We start with a 115-residue nanobody, modelled against the bacterial Killer protein, where it lies across a largely helical patch and the neighbouring loops.

The target sequence: MIKSLKHKGLEEFFNSGSTRGIQAAHANKLRMQLAALDTATVIEDMNIPGYRLHPLKGDRKGLWSITVNGNWRVTFEFTDGNVYIVNYEDYH

The starting nanobody: QLQLVESGGGLVQAGGSMRLSCAASRNIDFFLVGWHRQAPGKQRELVAKIRDDRTAYADSVKGRFTISRDNTKNTVYLQMNSLKVEDTAVYYCAAFSPRRQELYWGQGTQVTVSS

Folding the sequences together gives this model.
């Protein structure tokens, strides 16, 4: 289950549905990605077509990444069926 | 298209037990399935989830609630034991299709726990 979010706009979207702090064009994709994150029981449940699930390296080791659209990513920690520090970032 | 129908809710005394059912109109074996609840004036929360034989629970219900499924009936269950007044809510079944990337909701069933 999602236990914490780092990105405040994404947290507001997750809790209330407000798109004020995210790109409105991403809202439907983010809603589905957050639903998948919330219900995943093991990390392999996030291996969904088009998400391009992969672990991050180096200073970000211990995090996972999925693709929203274009250069935008959702990153998160996955531990024992729970999801932490969910972030929403433009990856250039 | 997928339809989900919840049943089994009603009135129960604190300390009692109740079993909810979520009947799917077709096979949901590969779906991410969960039970959510929404108490009056509160946000909807996920309380239990299942995929294959893997299950997980919210801390507030762990040890009291058990999610299970019967693949032959396309049905997912929530067994609720040691019920508390705080468990009073509308309970919703939800199923996420990884292949279609779509989320489906039932209409909900009321559970009322009286002291």
């Amino acid at each position: 289950m999602i236990k914490s979010l780092k990105h405040k706009g994404l947290e507001e979207f997750f809790n209330s549905g407000s798109t004020r702090g995210i790109q409105a064009a991403h809202a439907n994709k983010l809603r589905m990605q957050l639903a998948a994150l919330d219900t995943a029981t093991v990390i392999e449940d996030m291996n969904i077509p088009g998400y391009r699930l992969h672990p991050l390296k180096g200073d970000r080791k211990g995090l996972w990444s999925i693709t929203v659209n274009g250069n935008w990513r959702v990153t998160f920690e996955f531990t024992d069926g729970n999801v932490y520090i969910v972030n929403y970032e433009d990856y250039h | 298209q997928l339809q989900l129908v919840e049943s089994g809710g009603g009135l129960v005394q604190a300390g009692g037990s109740m079993r909810l059912s979520c009947a799917a109109s077709r096979n949901i074996d590969f779906f991410l399935v969960g039970w959510h609840r929404q108490a009056p004036g509160k946000q909807r929360e996920l309380v239990a989830k299942i995929r294959d034989d893997r299950t997980a629970y919210a801390d507030s219900v762990k040890g009291r609630f058990t999610i299970s499924r019967d693949n032959t009936k396309n049905t997912v269950y929530l067994q609720m034991n040691s019920l508390k007044v705080e468990d009073t809510a509308v309970y919703y079944c939800a199923a996420f299709s990884p292949r279609r990337q779509e989320l489906y909701w039932g209409q909900g069933t009321q559970v009322t726990v009286s002291s």

Every structure and outcome here is computed, so statements about binding describe a predicted interface, with no experiment behind them. Residues are numbered sequentially along each chain.

In the binder's CDR1, L32 rests against target A36 and D45. In CDR2, K49 hydrogen-bonds to the target backbone at D38, A40 and G81, while R51 and R54 form salt bridges with target D45. In CDR3, F96, Q101 and L103 together cover target M32, A35, A36 and I48. The framework joins in too, with Q43 at target N15 and L46 against target M1, D38 and T39. We compare each mutant with the parent sequence, meaning the best design so far.

We begin with R99E, in CDR3, and predicted binding is improved. Neither residue touches the target steadily, so the contacts don't explain this. The charge reversal may act at a distance or through the loop's shape. R99E enters the parent sequence.

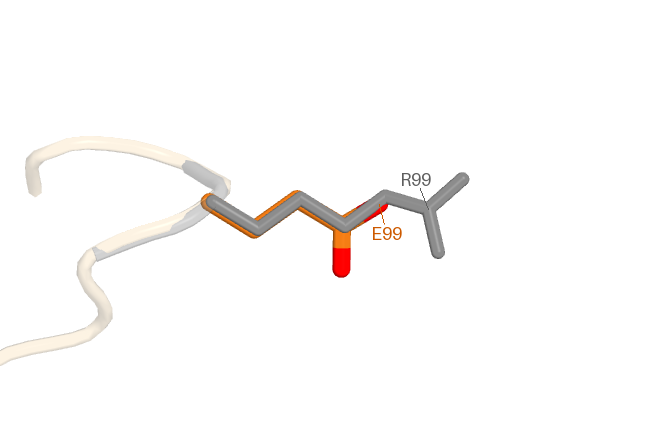
R99E, with the old side chain in gray and the new in orange; target residues, blue in these close-ups, are too distant to appear here. Dashes in these pictures mark polar contacts in a single prediction; the discussion ignores those that don't recur across predictions.

With Y57V, in CDR2, the nanobody is far more likely to bind, by the model. Tyrosine and valine both only graze target M1, so the contacts offer no reason. Perhaps the smaller, beta-branched valine suits the local backbone better. We keep Y57V.

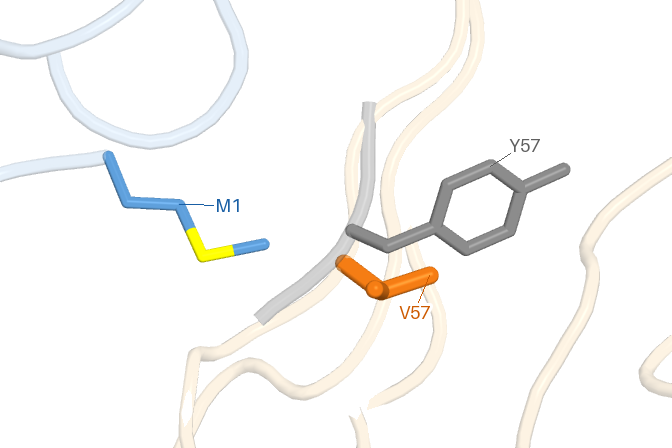
Y57V beside target M1.

Now L32A, in CDR1: predicted binding is reduced. The leucine lies against target A36 and D45, whereas the alanine meets T39. Elsewhere, binder K49 loses its hydrogen bond to target G81, binder F96 trades target I48 for A35, and binder Q101 gains a hydrogen bond to target Y51. The losses seem to outweigh the gains, and the parent sequence stands.

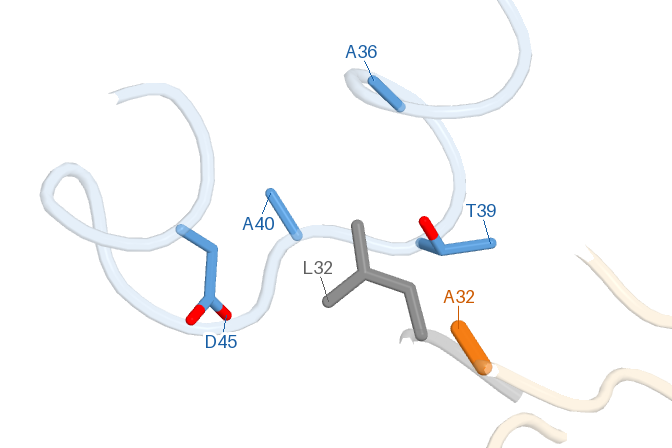
L32A with target A36, T39, A40 and D45.

The substitution P98W greatly reduces predicted binding. This CDR3 proline just brushes target I48 and P49, and with tryptophan the model cannot place the nanobody reliably. The loop may need proline's rigidity, or lack room for an indole ring. Proline stays.

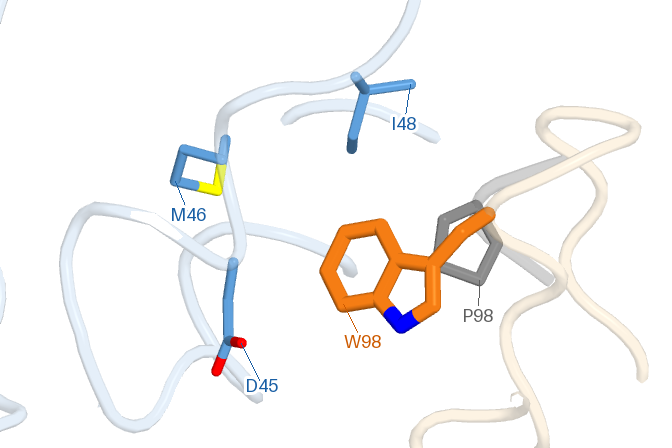
P98W with target D45, M46 and I48.

Back in CDR2, A56G makes binding more likely, by the model. Alanine and glycine alike have only a glancing contact with target M1, so no new interaction accounts for it. Removing the methyl group may relieve crowding or let the backbone relax. The parent sequence is now A56G/Y57V/R99E.

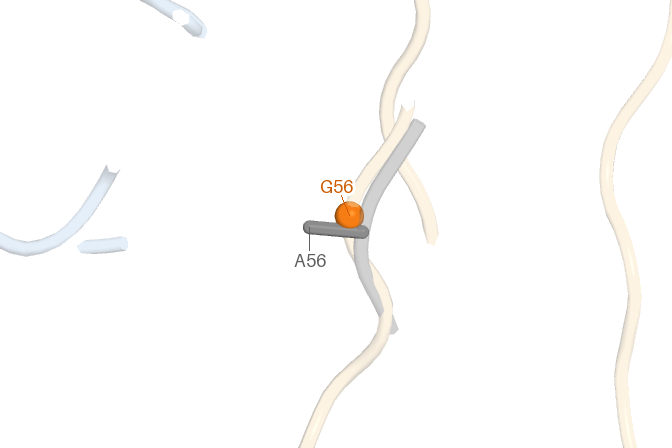
A56G, with no target residue near enough to draw.

For R54Y, in the same loop, predicted binding is sharply reduced. In this parent sequence the arginine lies along target T41 and V42, and so does the tyrosine that replaces it. Target T39 also passes from binder L46 to binder L32. These contacts say little about so large a drop, though a rigid ring may fit poorly here. We retain arginine.

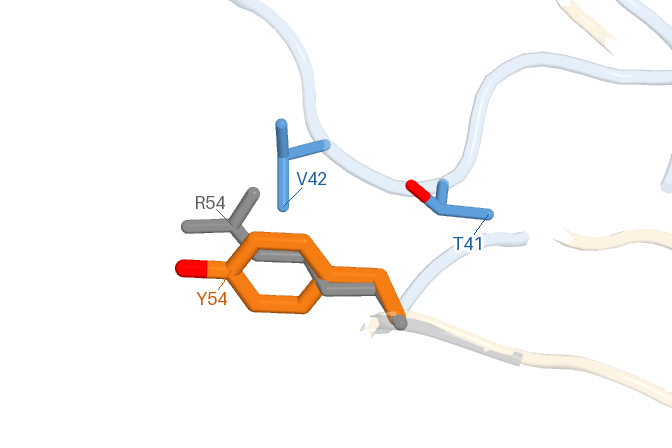
R54Y against target T41 and V42.

The G56F mutant is far less likely to bind, by the model. Where glycine skims target M1, phenylalanine leaves the complex without a dependable arrangement. Taken with alanine, this suggests that smaller is better here, and glycine remains.

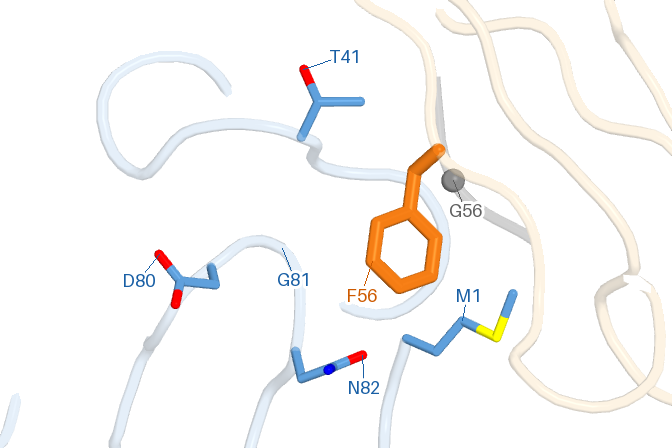
G56F with target M1, T41, D80, G81 and N82.

In CDR3, L103F strongly reduces predicted binding. Leucine touches M32 and A35 on the target helix, while phenylalanine keeps only A35, and target T39 again shifts from binder L46 to L32. Leucine and phenylalanine are both hydrophobic, so the difference is probably one of shape. Leucine is kept.

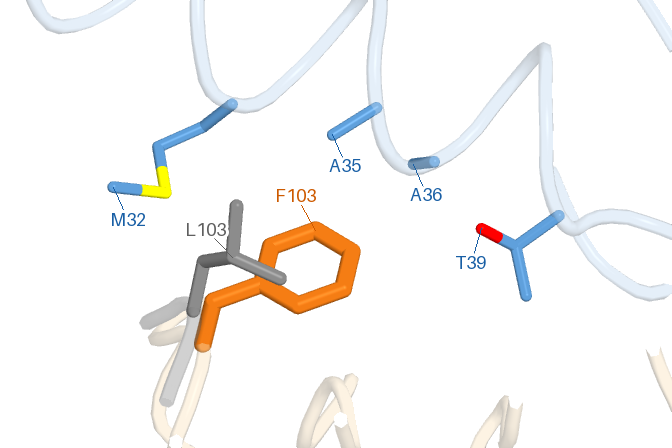
L103F with target M32, A35, A36 and T39.

With R54S, binding becomes less likely, by the model. Serine still meets target T41 but falls short of V42, and the same handover of target T39 occurs. Such a short side chain may cover too little surface. The parent sequence keeps its arginine.

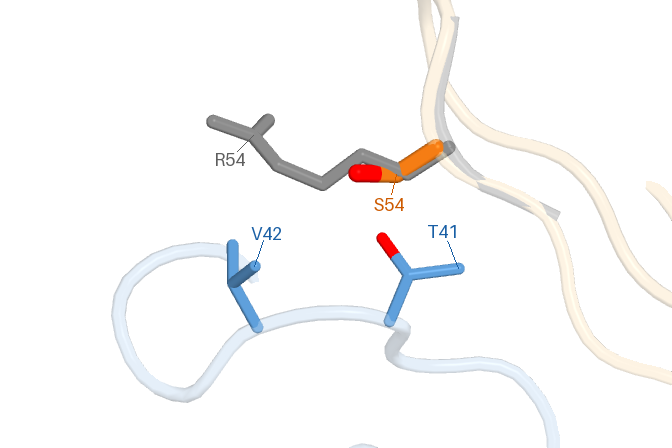
R54S near target T41 and V42.

A58L, in CDR2, leaves predicted binding essentially unchanged. Both residues sit against target M1, and leucine finds no additional partner. Notice that target T39 changes hands here as well, so that shift alone is unlikely to explain the earlier losses. We stay with alanine.

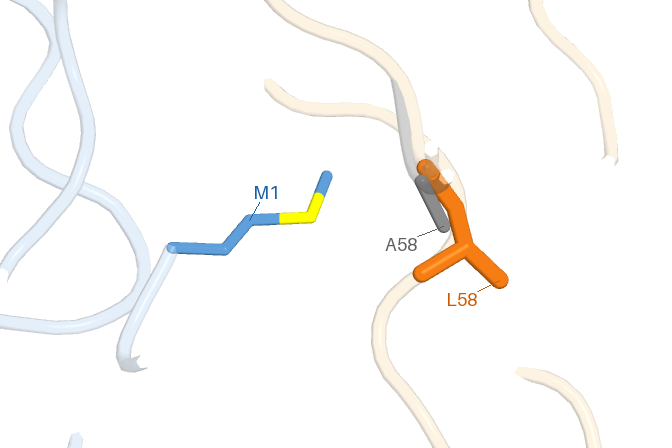
A58L beside target M1.

Next comes F96R, in CDR3, and predicted binding is greatly reduced. Phenylalanine covers a nonpolar patch formed by target M32, A36 and I48, and with arginine the model settles on no convincing complex. Burying a charge there would presumably be costly. Phenylalanine stays.

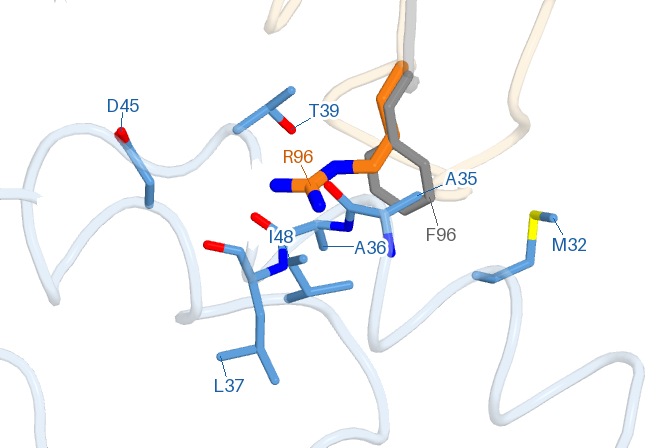
F96R laid onto the parent's pose, with target M32, A35, A36 and I48 among the residues drawn.

K49E, in CDR2, makes the nanobody far less likely to bind, by the model. Lysine lies against target M1, T39 and T41 and hydrogen-bonds to the backbone of D38, A40 and G81. The glutamate mutant cannot be placed with any certainty. An ammonium group donates hydrogen bonds to backbone carbonyls, which would probably repel a carboxylate. We keep lysine.

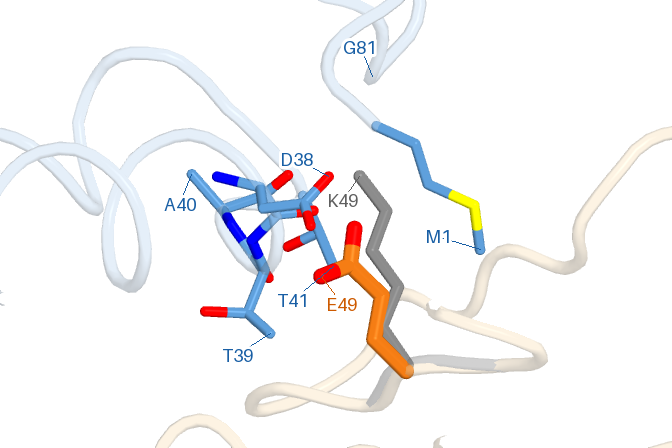
K49E laid onto the parent's pose, with target M1, D38, T39, A40, T41 and G81.

The R54N mutant is about as likely to bind as the parent sequence, by the model. Like serine, asparagine keeps target T41, loses V42 and shows the T39 shift, so the V42 contact appears dispensable. A polar side chain somewhat longer than serine may be enough, although the contacts don't distinguish the two. R54N is not carried forward.

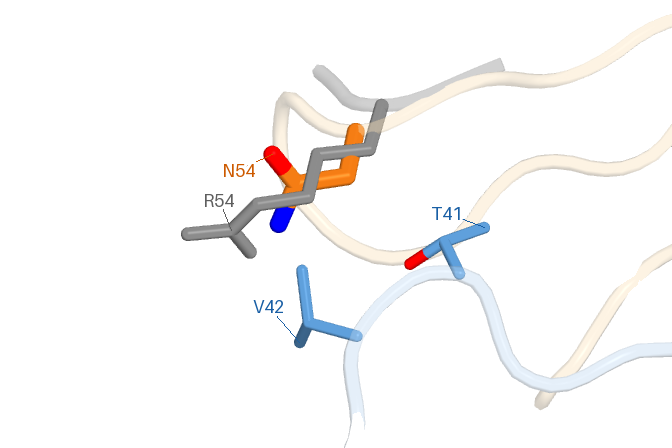
R54N near target T41 and V42.

For L103Y, predicted binding is much reduced. Tyrosine reaches target M32 and A35 just as leucine does, so a missing M32 contact cannot explain both aromatic mutants. More plausibly, a bulky ring sits badly against this helix. Leucine holds its place.

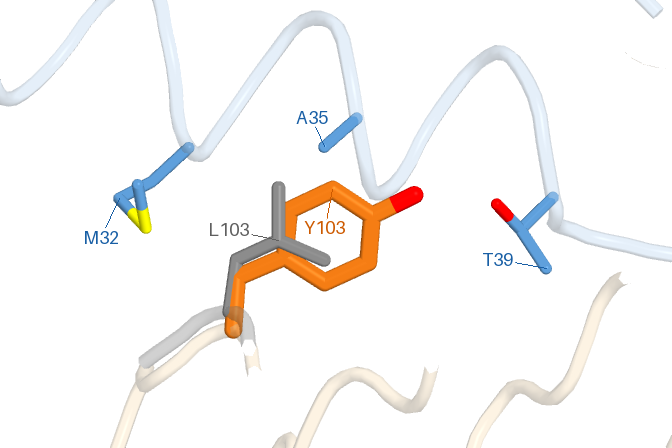
L103Y with target M32, A35 and T39.

We return to L32A, and this time predicted binding is improved. Alanine again exchanges target A36 and D45 for T39. Now, however, binder K49 keeps its bond to target G81, and binder R51 gains one to the backbone of target D45. That may outweigh binder D52 approaching the like-charged D45, and contacts lost by binder Q43, L46 and A58. The two parent sequences differ only by A56G, so one background change appears to reverse the outcome. L32A is adopted.

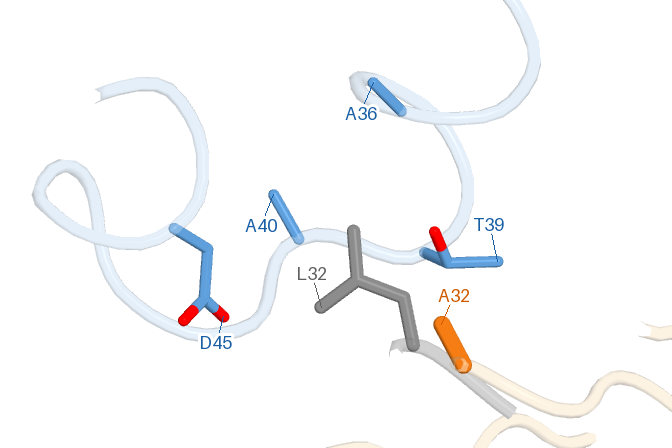
L32A with target A36, T39, A40 and D45.

Q101Y, in CDR3, sharply reduces predicted binding. Glutamine lies against target M32 and Y51 and hydrogen-bonds to Y51. Tyrosine keeps M32 but bonds instead to the target backbone at N28 and K29, apparently a poor exchange. Glutamine remains.

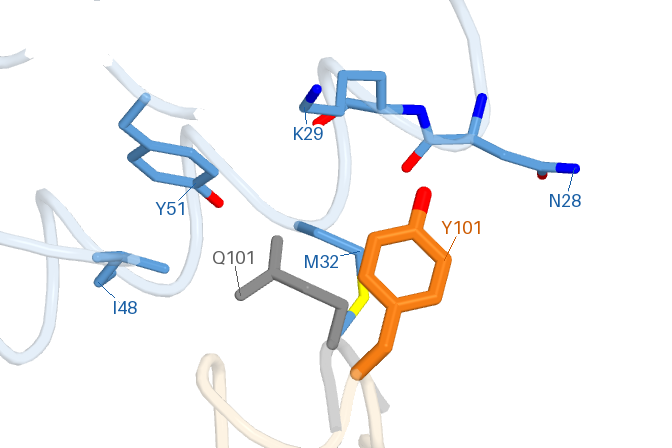
Q101Y with target N28, K29, M32, I48 and Y51.

With L103D, binding is far less likely, by the model. Leucine's contacts with target M32 and A35 give way to an uncertain placement of the whole nanobody. A short, charged side chain probably matches this nonpolar surface badly. We retain leucine.

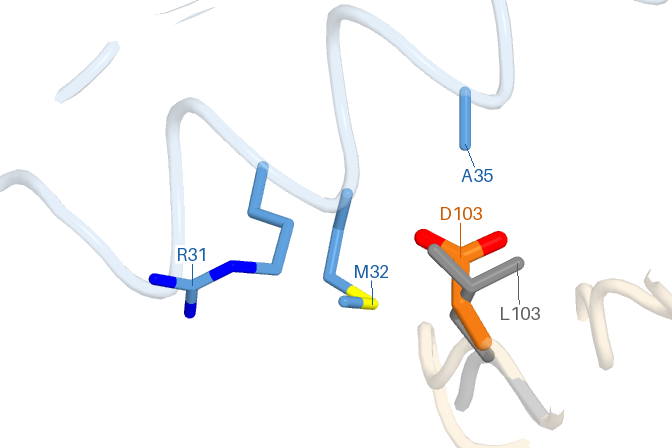
L103D laid onto the parent's pose, with target R31, M32 and A35.

The substitution Q101V reduces predicted binding. Valine touches target M32 but loses Y51, while binder K49 loses its bond to target D38 and binder F96 trades target A35 for I48. Both replacements for glutamine give up target Y51, suggesting that this interaction matters. The parent sequence stands.

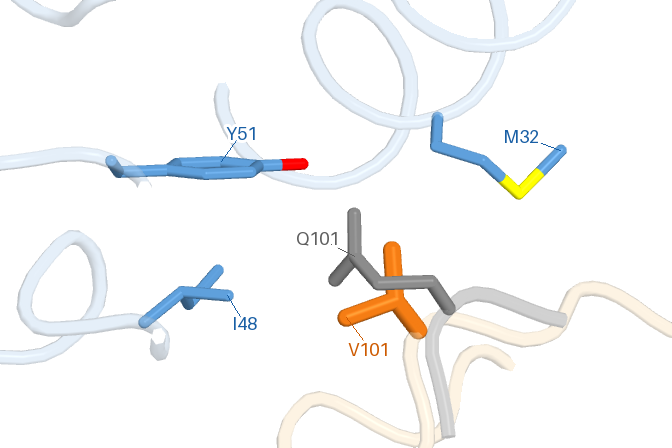
Q101V with target M32, I48 and Y51.

The best design of the series is therefore L32A/A56G/Y57V/R99E. By the model, it is far more likely to bind than the start, and its interface is predicted with confidence.

Its sequence: QLQLVESGGGLVQAGGSMRLSCAASRNIDFFAVGWHRQAPGKQRELVAKIRDDRTGVADSVKGRFTISRDNTKNTVYLQMNSLKVEDTAVYYCAAFSPERQELYWGQGTQVTVSS

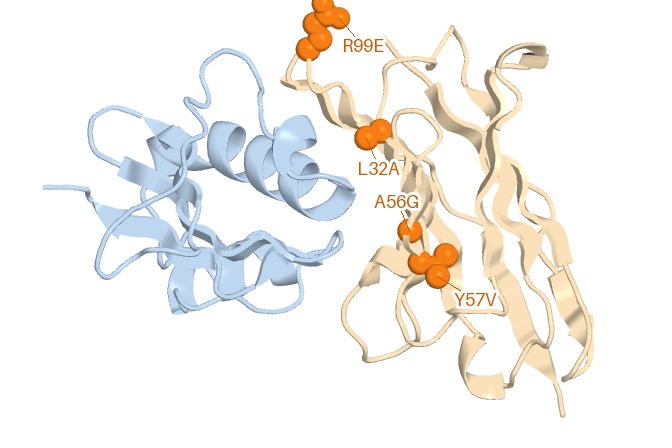
The final complex, with the target pale blue, the binder pale orange and the L32A/A56G/Y57V/R99E side chains as orange spheres.

So what does this target want? Against its nonpolar helix face at M32, A35 and A36, the predictions favor phenylalanine at binder position 96 and leucine at 103, with glutamine at 101 bonding to target Y51. They favor lysine at 49 for the target backbone at D38, A40 and G81. Binder R51, which is never varied, and R54 pair with target D45, though asparagine serves about as well at 54. Around this core, the predictions prefer glycine at 56, valine at 57, proline at 98 and glutamate at 99, with alanine at 32 once glycine occupies 56. They disfavor arginine at 96, acidic residues at 49 or 103, serine at 54, valine at 101, and the aromatic rings tried at 54, 56, 98, 101 and 103.